Antibody substitutions against a Burkholderiaceae DUF2288 domain-containing protein

The surface this antibody Fv covers on its target, a DUF2288 domain-containing protein from Burkholderiaceae, centres on a helix running from S83 to S92. Around it lie the target's loop residues D68, L69 and L94 and its strand residues L63, R97 and W121.

Hold on to the chain labels as you read: binder residues are marked HC (heavy chain) or LC (light chain), and unmarked residues belong to the target.

Target sequence: MRSSPDRASRGVTIVYSIGRNDLSTIMTMEDANPSQLYAKLLGETAKIDWQDLERFFAQGKLLSVARDLDLVSVAEAIANDNSVVVTQWLSSGLVERMPAETAADYAARKPELWAVVVSPWVCVQERA

Starting design: VH: QVQLVQSGAEVKKPGASVKVSCKASGYTSKNPFIHWVRQAPGQGLEWMGYIFFQKGVTSYHQNFKDRVTMTRDTSISTAYMELSRLRSDDTAVYYCARILYNDDKNKMTIIWGQGTTVTVSS VL: DIVMSQSPSSLSASVGDRVTITCKSSQSLYDDIVPKNLLAWYQQKPGKSPKLLIYWATNRASGVPDRFSGSGSGTDFTLTISSLQPEDFATYYCQQLQRGGTFGQGTKLEIK

Co-folded model of the target and the binder:
Amino acid sequence: MRSSPDRASRGVTIVYSIGRNDLSTIMTMEDANPSQLYAKLLGETAKIDWQDLERFFAQGKLLSVARDLDLVSVAEAIANDNSVVVTQWLSSGLVERMPAETAADYAARKPELWAVVVSPWVCVQERA
Amino acid sequence: QVQLVQSGAEVKKPGASVKVSCKASGYTSKNPFIHWVRQAPGQGLEWMGYIFFQKGVTSYHQNFKDRVTMTRDTSISTAYMELSRLRSDDTAVYYCARILYNDDKNKMTIIWGQGTTVTVSS
Amino acid sequence: DIVMSQSPSSLSASVGDRVTITCKSSQSLYDDIVPKNLLAWYQQKPGKSPKLLIYWATNRASGVPDRFSGSGSGTDFTLTISSLQPEDFATYYCQQLQRGGTFGQGTKLEIK
């Protein structure tokens, strides 16, 4: 039975693959059903350890998503360029560039984290 | 058509509280925020805060944080703003507002309630 | 909190004039996640609710005449009316949309 190392490898692989195709999928979305993009992003959402996110925090690419929001819906709105709802989430602090305090807390506590990539961003949410 | 209908005018004494309602004719998942803005007579617009209607999460301007409570009842599509420990300088028109974005026309619109006049006098 | 400073507080102008109103924020309103300058302009006539003119600093709202334009970025923003009309008598507000939604103090425009 395989252990936690597989999850770390998946986290890194997800980030690399999204980075190469970051805008081409977005260009086809006007023809696609929004539920199709949601399903794609849901399938790309993965549990991940903080150590695999740390370099993206250092680059300023982590977005903290409040527990009250659906992580995949946030990723979808960013991918769809839904600037109105994204602005209001940022304004409220429900979505924010990850604060250093949050990063330090995650490094110390190692909570259960879930992430999905919308290049150049990595959306991160703590779960139970 | 999206509309915001607010409760009627209120007259209050200093120290009392007021609760203003804002009923939405429609709800959409795209823009679930209700904003509250007030305007004292002859003065400018003052943003008070908003509520994320779907989850009830709020964000308040610092000037109101200790006295304002925003809530909602999703079953009747209604948001509420309650301001406590009223002072005479809380006399104002209180508006609710929604920001909508129409992807088909690539345009933003704002829907305002009609305003609720609150008068605080001794 | 983000402080919004408008100038002038009031002005008088004639029909046909070019009018410029400025708004400065205490911090940059550019957000690279959106990515937009998170600044709106409103027109308000007496007894009426505000009307959105410009969003994201430069985008004209639906039904707003071409004589209204927004410009600027970061901390410095401008609303321009290129040829003032009699119906443009109103008070104008900027609003930041980055953290909450604070307004500038307003600019009252009176037609001579």
């Amino acid at each position: 039975m395989r252990s936690s190392p597989d999850r770390a490898s998946r986290g890194v692989t997800i980030v690399y693959s999204i980075g190469r195709n970051d805008l081409s999928t977005i260009m086809t979305m006007e023809d696609a059903n929004p539920s199709q993009l949601y399903a794609k992003l849901l399938g790309e959402t993965a549990k991940i350890d903080w150590q695999d996110l740390e370099r993206f925090f250092a680059q300023g690419k982590l977005l903290s998503v409040a527990r009250d929001l659906d992580l995949v819906s946030v990723a979808e709105a960013i991918a769809n360029d839904n600037s109105v709802v994204v602005t209001q989430w940022l304004s409220s602090g429900l979505v924010e560039r990850m604060p250093a305090e949050t990063a330090a807390d995650y490094a110390a506590r190692k909570p259960e984290l879930w992430a999905v990539v919308v290049s150049p961003w990595v959306c991160v949410q703590e779960r139970a | 058509q999206v509309q915001l209908v607010q409760s009627g005018a209120e007259v209050k004494k200093p120290g009392a509280s007021v609760k203003v309602s804002c009923k939405a004719s429609g709800y959409t998942s795209k823009n679930p925020f209700i904003h509250w803005v007030r305007q004292a007579p002859g003065q400018g617009l003052e943003w008070m805060g908003y509520i994320f209607f779907q989850k009830g999460v709020t964000s308040y301007h610092q000037n109101f944080k200790d006295r304002v409570t925003m809530t909602r009842d999703t079953s009747i599509s209604t948001a509420y703003m309650e301001l406590s420990r009223l002072r005479s300088d809380d006399t104002a028109v209180y508006y609710c507002a929604r920001i909508l974005y129409n992807d088909d026309k690539n345009k933003m619109t704002i829907i305002w309630g009609q305003g609720t006049t609150v008068t605080v006098s001794s | 909190d983000i402080v919004m400073s408008q100038s002038p507080s009031s002005l008088s102008a004639s029909v046909g004039d070019r009018v410029t109103i400025t708004c400065k924020s205490s911090q940059s309103l550019y957000d690279d996640i959106v990515p937009k300058n998170l600044l709106a302009w409103y027109q308000q006539k007496p007894g009426k609710s505000p009307k959105l003119l410009i969003y994201w600093a430069t985008n004209r709202a639906s039904g707003v005449p071409d004589r209204f334009s927004g410009s600027g970025s970061g901390t410095d923003f401008t609303l321009t009316i290129s040829s003032l009309q009699p119906e443009d008598f109103a008070t104008y507000y900027c609003q930041q949309l980055q953290r909450g939604g604070t307004f500038g103090q307003g600019t009252k425009l009176e037609i001579k």

Numbering is sequential along each chain. Every structure and outcome here is computed, with no laboratory measurement behind it.

The first variant is HC N106→R, at a CDR-H3 position with no stable hold on the target. The substitution is expected to leave binding as it is. The arginine only grazes N80 and D81, probably too lightly to matter, so the starting design is kept.

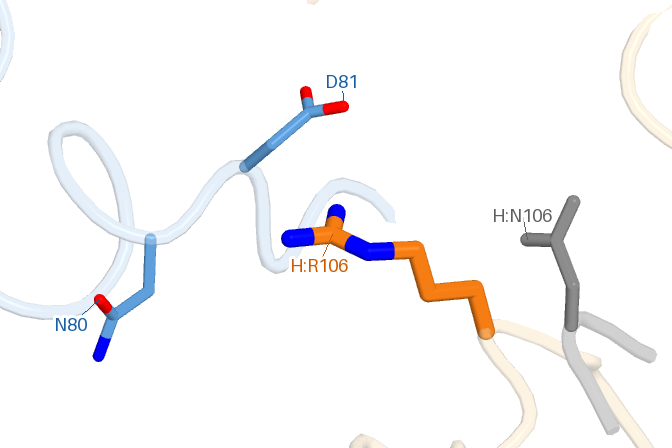
HC N106→R beside target N80 and D81, with the old side chain gray, the new one orange and target residues blue. The close-ups each come from a single predicted structure, whose polar contacts are dashed; some don't hold up in repeat predictions, and the text doesn't count them.

LC L38→F replaces a CDR-L1 leucine that rests against T87. Predicted affinity decreases relative to the starting design. The phenylalanine touches S83 as well as T87, but the binder shifts and the LC V34 backbone loses its hydrogen bond to S83. The ring may be too bulky to fit without moving its neighbours.

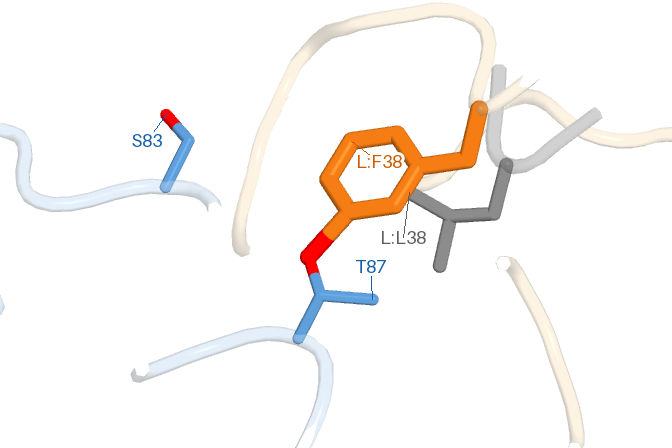
LC L38→F with target S83 and T87.

LC D32→W removes an aspartate that forms a salt bridge with R97 and lies against W121. The prediction classes it as affinity-reducing. The tryptophan only brushes those residues, so in this pose it seems to give up a charge pair for little in return.

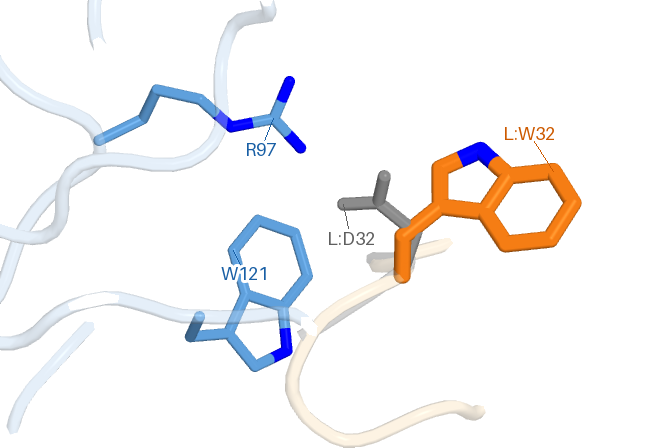
LC D32→W with target R97 and W121.

Next door, LC I33→V trims a side chain nestled against L63, L90 and W121. This variant is predicted to bind about as tightly as the starting design. Valine keeps the same hydrophobic partners, which probably explains the tolerance, and LC D31 gains a salt bridge to R97. The substitution is not carried forward.

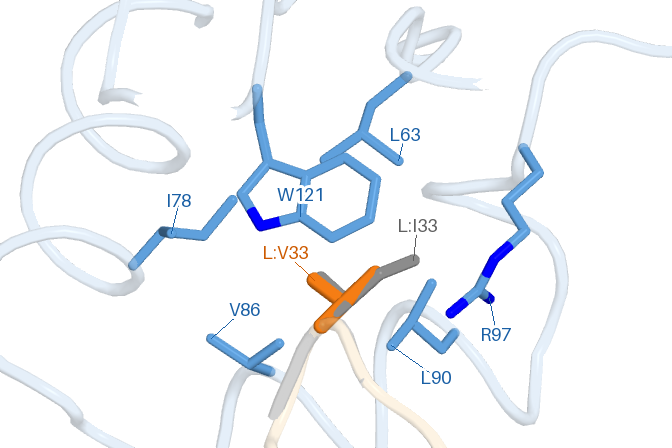
LC I33→V among target L63, L90, R97 and W121.

HC Y50→S is now paired with LC D32→W. The CDR-H2 tyrosine lies on S91 and S92 and hydrogen-bonds to S92, while the aspartate meets R97 and W121. In the model, the pair looks like a wash. The binder repositions, with the serine out of contact and the tryptophan against W121. The new pose may accommodate tryptophan better, but the contacts do not explain why losing the tyrosine brings no net cost.

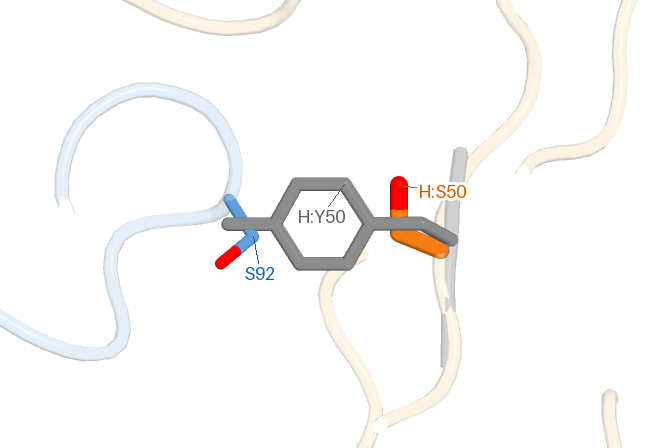
HC Y50→S near target S92, with the old binder overlaid on the new pose.

HC H35→N and HC F52→V change a histidine that hydrogen-bonds to Q88 and a phenylalanine that covers L69 and L94. Together they are expected to weaken binding. The pose moves, the asparagine scarcely reaches Q88, and the valine finds no lasting partner. Both replacements may be too short, though their effects cannot be separated.

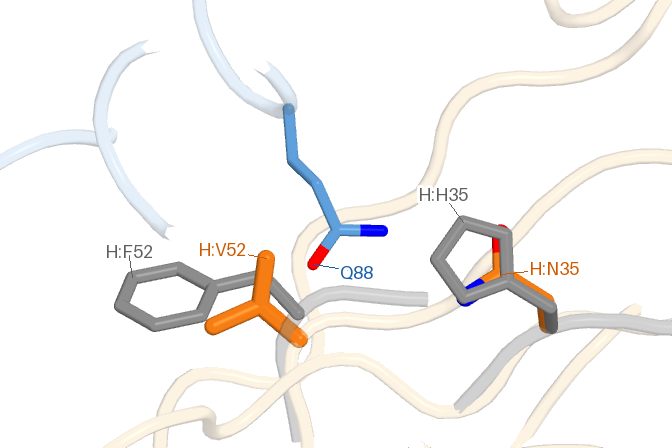
HC H35→N and HC F52→V with target Q88, the old binder overlaid on the new pose.

HC I99→M alters a CDR-H3 isoleucine that sits against V84. Predicted affinity increases over the starting design. Methionine lies against Q88 instead, and LC W56 gains contact with T87. A flexible, unbranched side chain plausibly lets the helix settle more snugly. This becomes the best design so far.

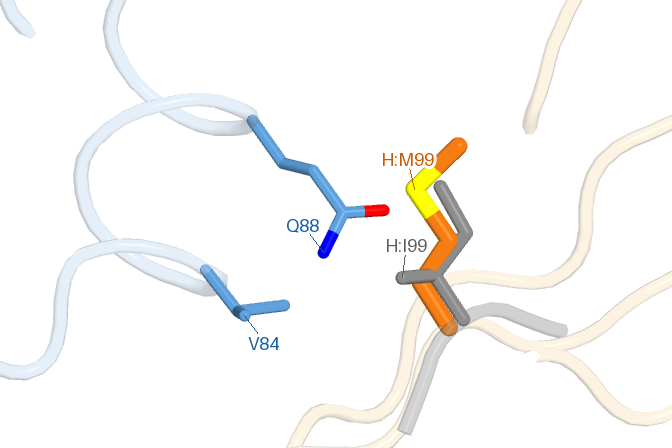
HC I99→M with target V84 and Q88.

On that background come HC Y101→S and HC N106→R. Here the tyrosine touches N82 and V84, and the asparagine hydrogen-bonds to D81. The pair is computed to be affinity-enhancing. Serine keeps the V84 contact and hydrogen-bonds to N82, while arginine lies along D81 and hydrogen-bonds to the N80 backbone. The HC M99 backbone also gains a hydrogen bond to Q88. Since arginine alone made no clear difference earlier, the smaller serine may help the loop approach this polar patch, but neither substitution can take sole credit. Both join HC M99 in the best design so far.

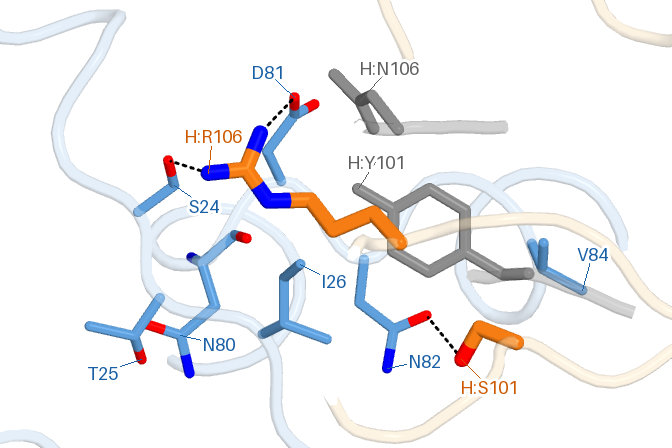
HC Y101→S and HC N106→R with target N80, D81, N82 and V84.

HC V57→T puts a hydroxyl on a CDR-H2 side chain that only skims D68 and L94. The variant is predicted to bind less tightly than the best design so far. Threonine just reaches D68, the pose shifts, and hydrogen bonds from HC Y50 to S91 and HC R106 to N80 disappear. The cost probably arises from these indirect losses.

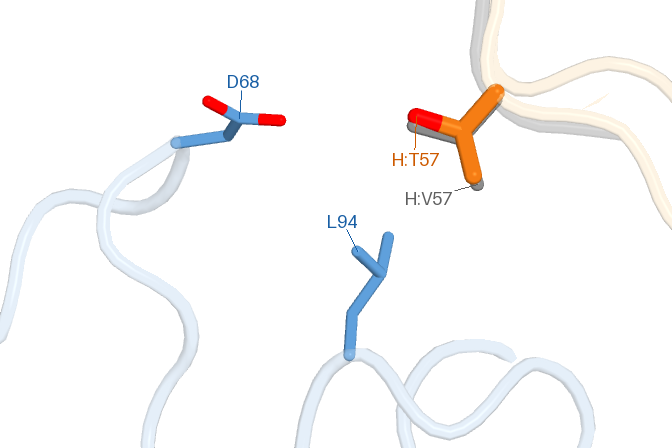
HC V57→T with target D68 and L94.

HC K105→A is combined with LC I33→E. The lysine has no steady partner, whereas the isoleucine now contacts L63, L90, R97 and W121. In the model, this looks like a large step backward. Alanine touches N82, and glutamate forms a salt bridge with R97 but leaves L63. Hydrogen bonds to S83 and S91 are lost elsewhere. Placing a charge in a largely hydrophobic patch is the likely problem, since shedding its water is costly, although no variant isolates it.

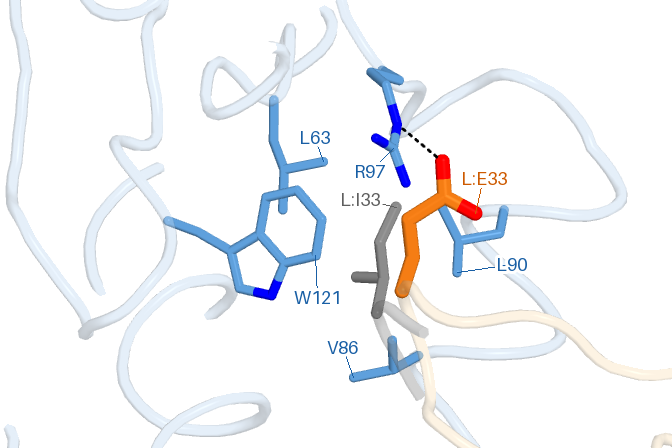
LC I33→E among target L63, L90, R97 and W121.

HC K105→P and LC I33→V revisit the same free lysine and well-packed isoleucine. They are expected to leave binding about unchanged. Proline touches N82, and valine keeps L63, L90 and W121. LC D31 gains a salt bridge to R97, perhaps offsetting the lost hydrogen bonds from HC S101 to N82 and HC R106 to N80. Neither substitution is kept.

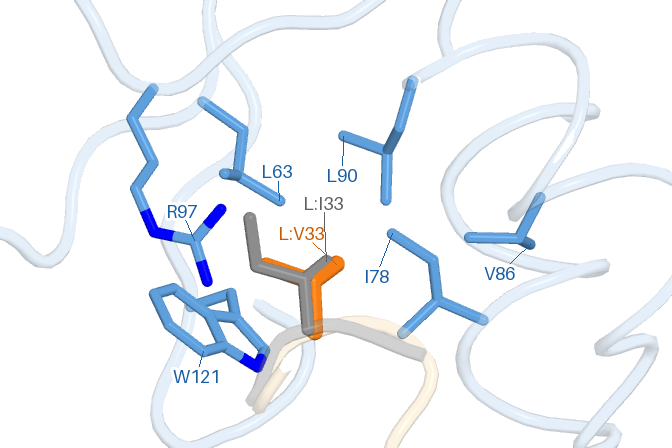
LC I33→V with target L63, L90, R97 and W121.

HC K107→E reverses a charge that makes no steady target contact, and LC D31→Q replaces an aspartate that grazes L90. Predicted affinity is maintained. Glutamate stays free and glutamine settles against L90. The pose shifts, losing backbone hydrogen bonds from HC M99 and LC V34 and a salt bridge between LC K36 and D81. The contacts do not make clear why this evens out, and the best design so far stands.

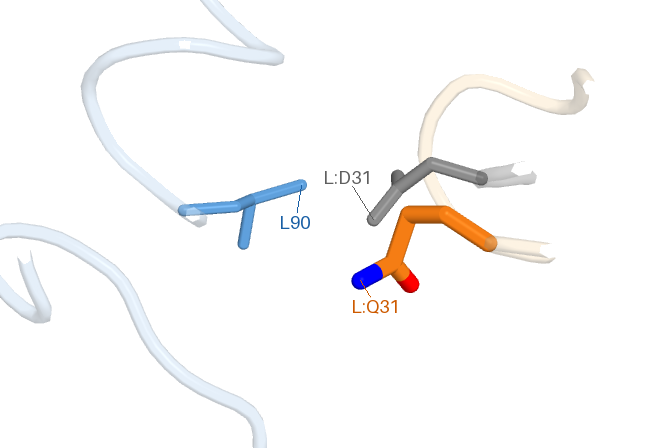
LC D31→Q beside target L90.

HC K105→P is then made alone, again replacing the unengaged lysine. It is classed as affinity-neutral in the prediction and is not kept. As before, proline meets N82 while HC S101 and HC R106 lose their hydrogen bonds, suggesting an even trade within the loop.

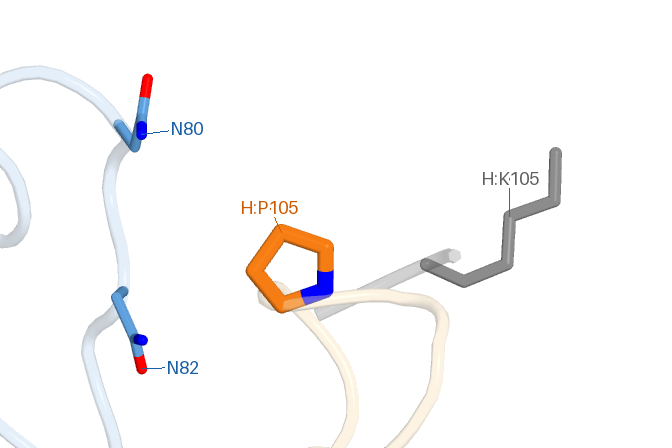
HC K105→P with target N80 and N82, the old binder overlaid on the new pose.

LC V34→D comes with LC W56→Q. The valine touches S83 and hydrogen-bonds to it through its backbone, while the CDR-L2 tryptophan spans S83, V84 and T87. This variant is predicted to bind far less tightly than the best design so far. Aspartate hydrogen-bonds to S83 and T87 but sits close to the negative D81, and glutamine hardly reaches S83. Charge repulsion and the loss of a broad aromatic surface may both contribute.

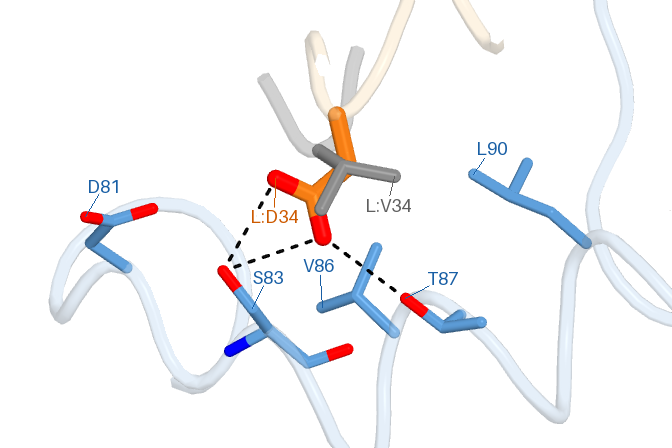
LC V34→D with target D81, S83, V86 and T87.

LC V34→L enlarges that same valine at S83. In the model, it looks like a step backward. Leucine touches S83, V86, T87 and L90, yet the binder shifts and the backbone hydrogen bond to S83 is lost, as are those from HC H35 to Q88 and HC Y50 to S91. The extra packing seems to displace polar contacts.

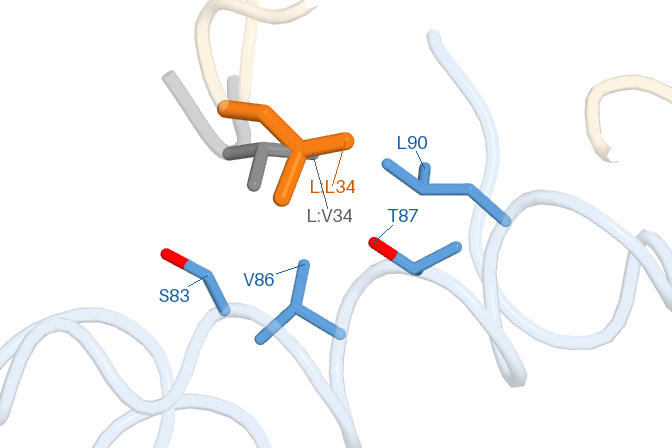
LC V34→L with target S83, V86, T87 and L90.

The best design overall carries HC I99→M, HC Y101→S and HC N106→R. Its interface is modelled with confidence, and it is predicted to bind far better than the start.

Final design: VH: QVQLVQSGAEVKKPGASVKVSCKASGYTSKNPFIHWVRQAPGQGLEWMGYIFFQKGVTSYHQNFKDRVTMTRDTSISTAYMELSRLRSDDTAVYYCARMLSNDDKRKMTIIWGQGTTVTVSS VL: DIVMSQSPSSLSASVGDRVTITCKSSQSLYDDIVPKNLLAWYQQKPGKSPKLLIYWATNRASGVPDRFSGSGSGTDFTLTISSLQPEDFATYYCQQLQRGGTFGQGTKLEIK

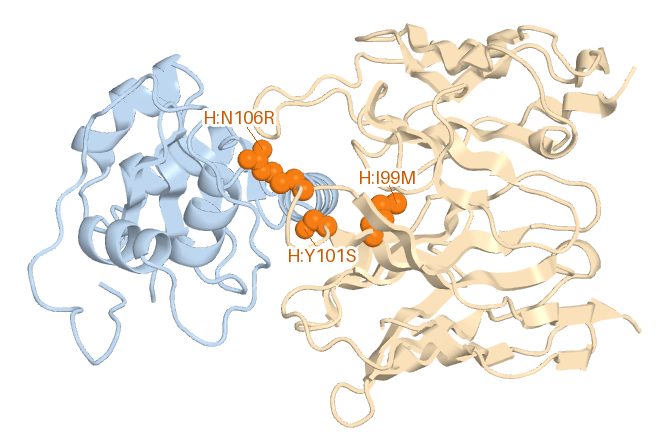
The final complex, with the target pale blue, the binder pale orange and the substituted side chains as orange spheres.

The predictions favor a binder that fits CDR-H3 closely to the target from N80 to Q88, with flexible methionine at HC 99 and a small polar serine at HC 101 paired with arginine at HC 106. On the light chain, they favor isoleucine or valine at LC 33 against L63, L90 and W121, valine at LC 34, leucine at LC 38, and generally aspartate at LC 32 facing R97. HC V57 appears worth keeping, as do HC H35, HC F52 and LC W56, although those three were changed only in pairs.

The predictions disfavor extra bulk at LC 34 and LC 38 and, on the evidence of paired substitutions, acidic side chains at LC 33 and LC 34. On this surface, a new contact needs to be weighed against the hydrogen bonds it displaces along the helix.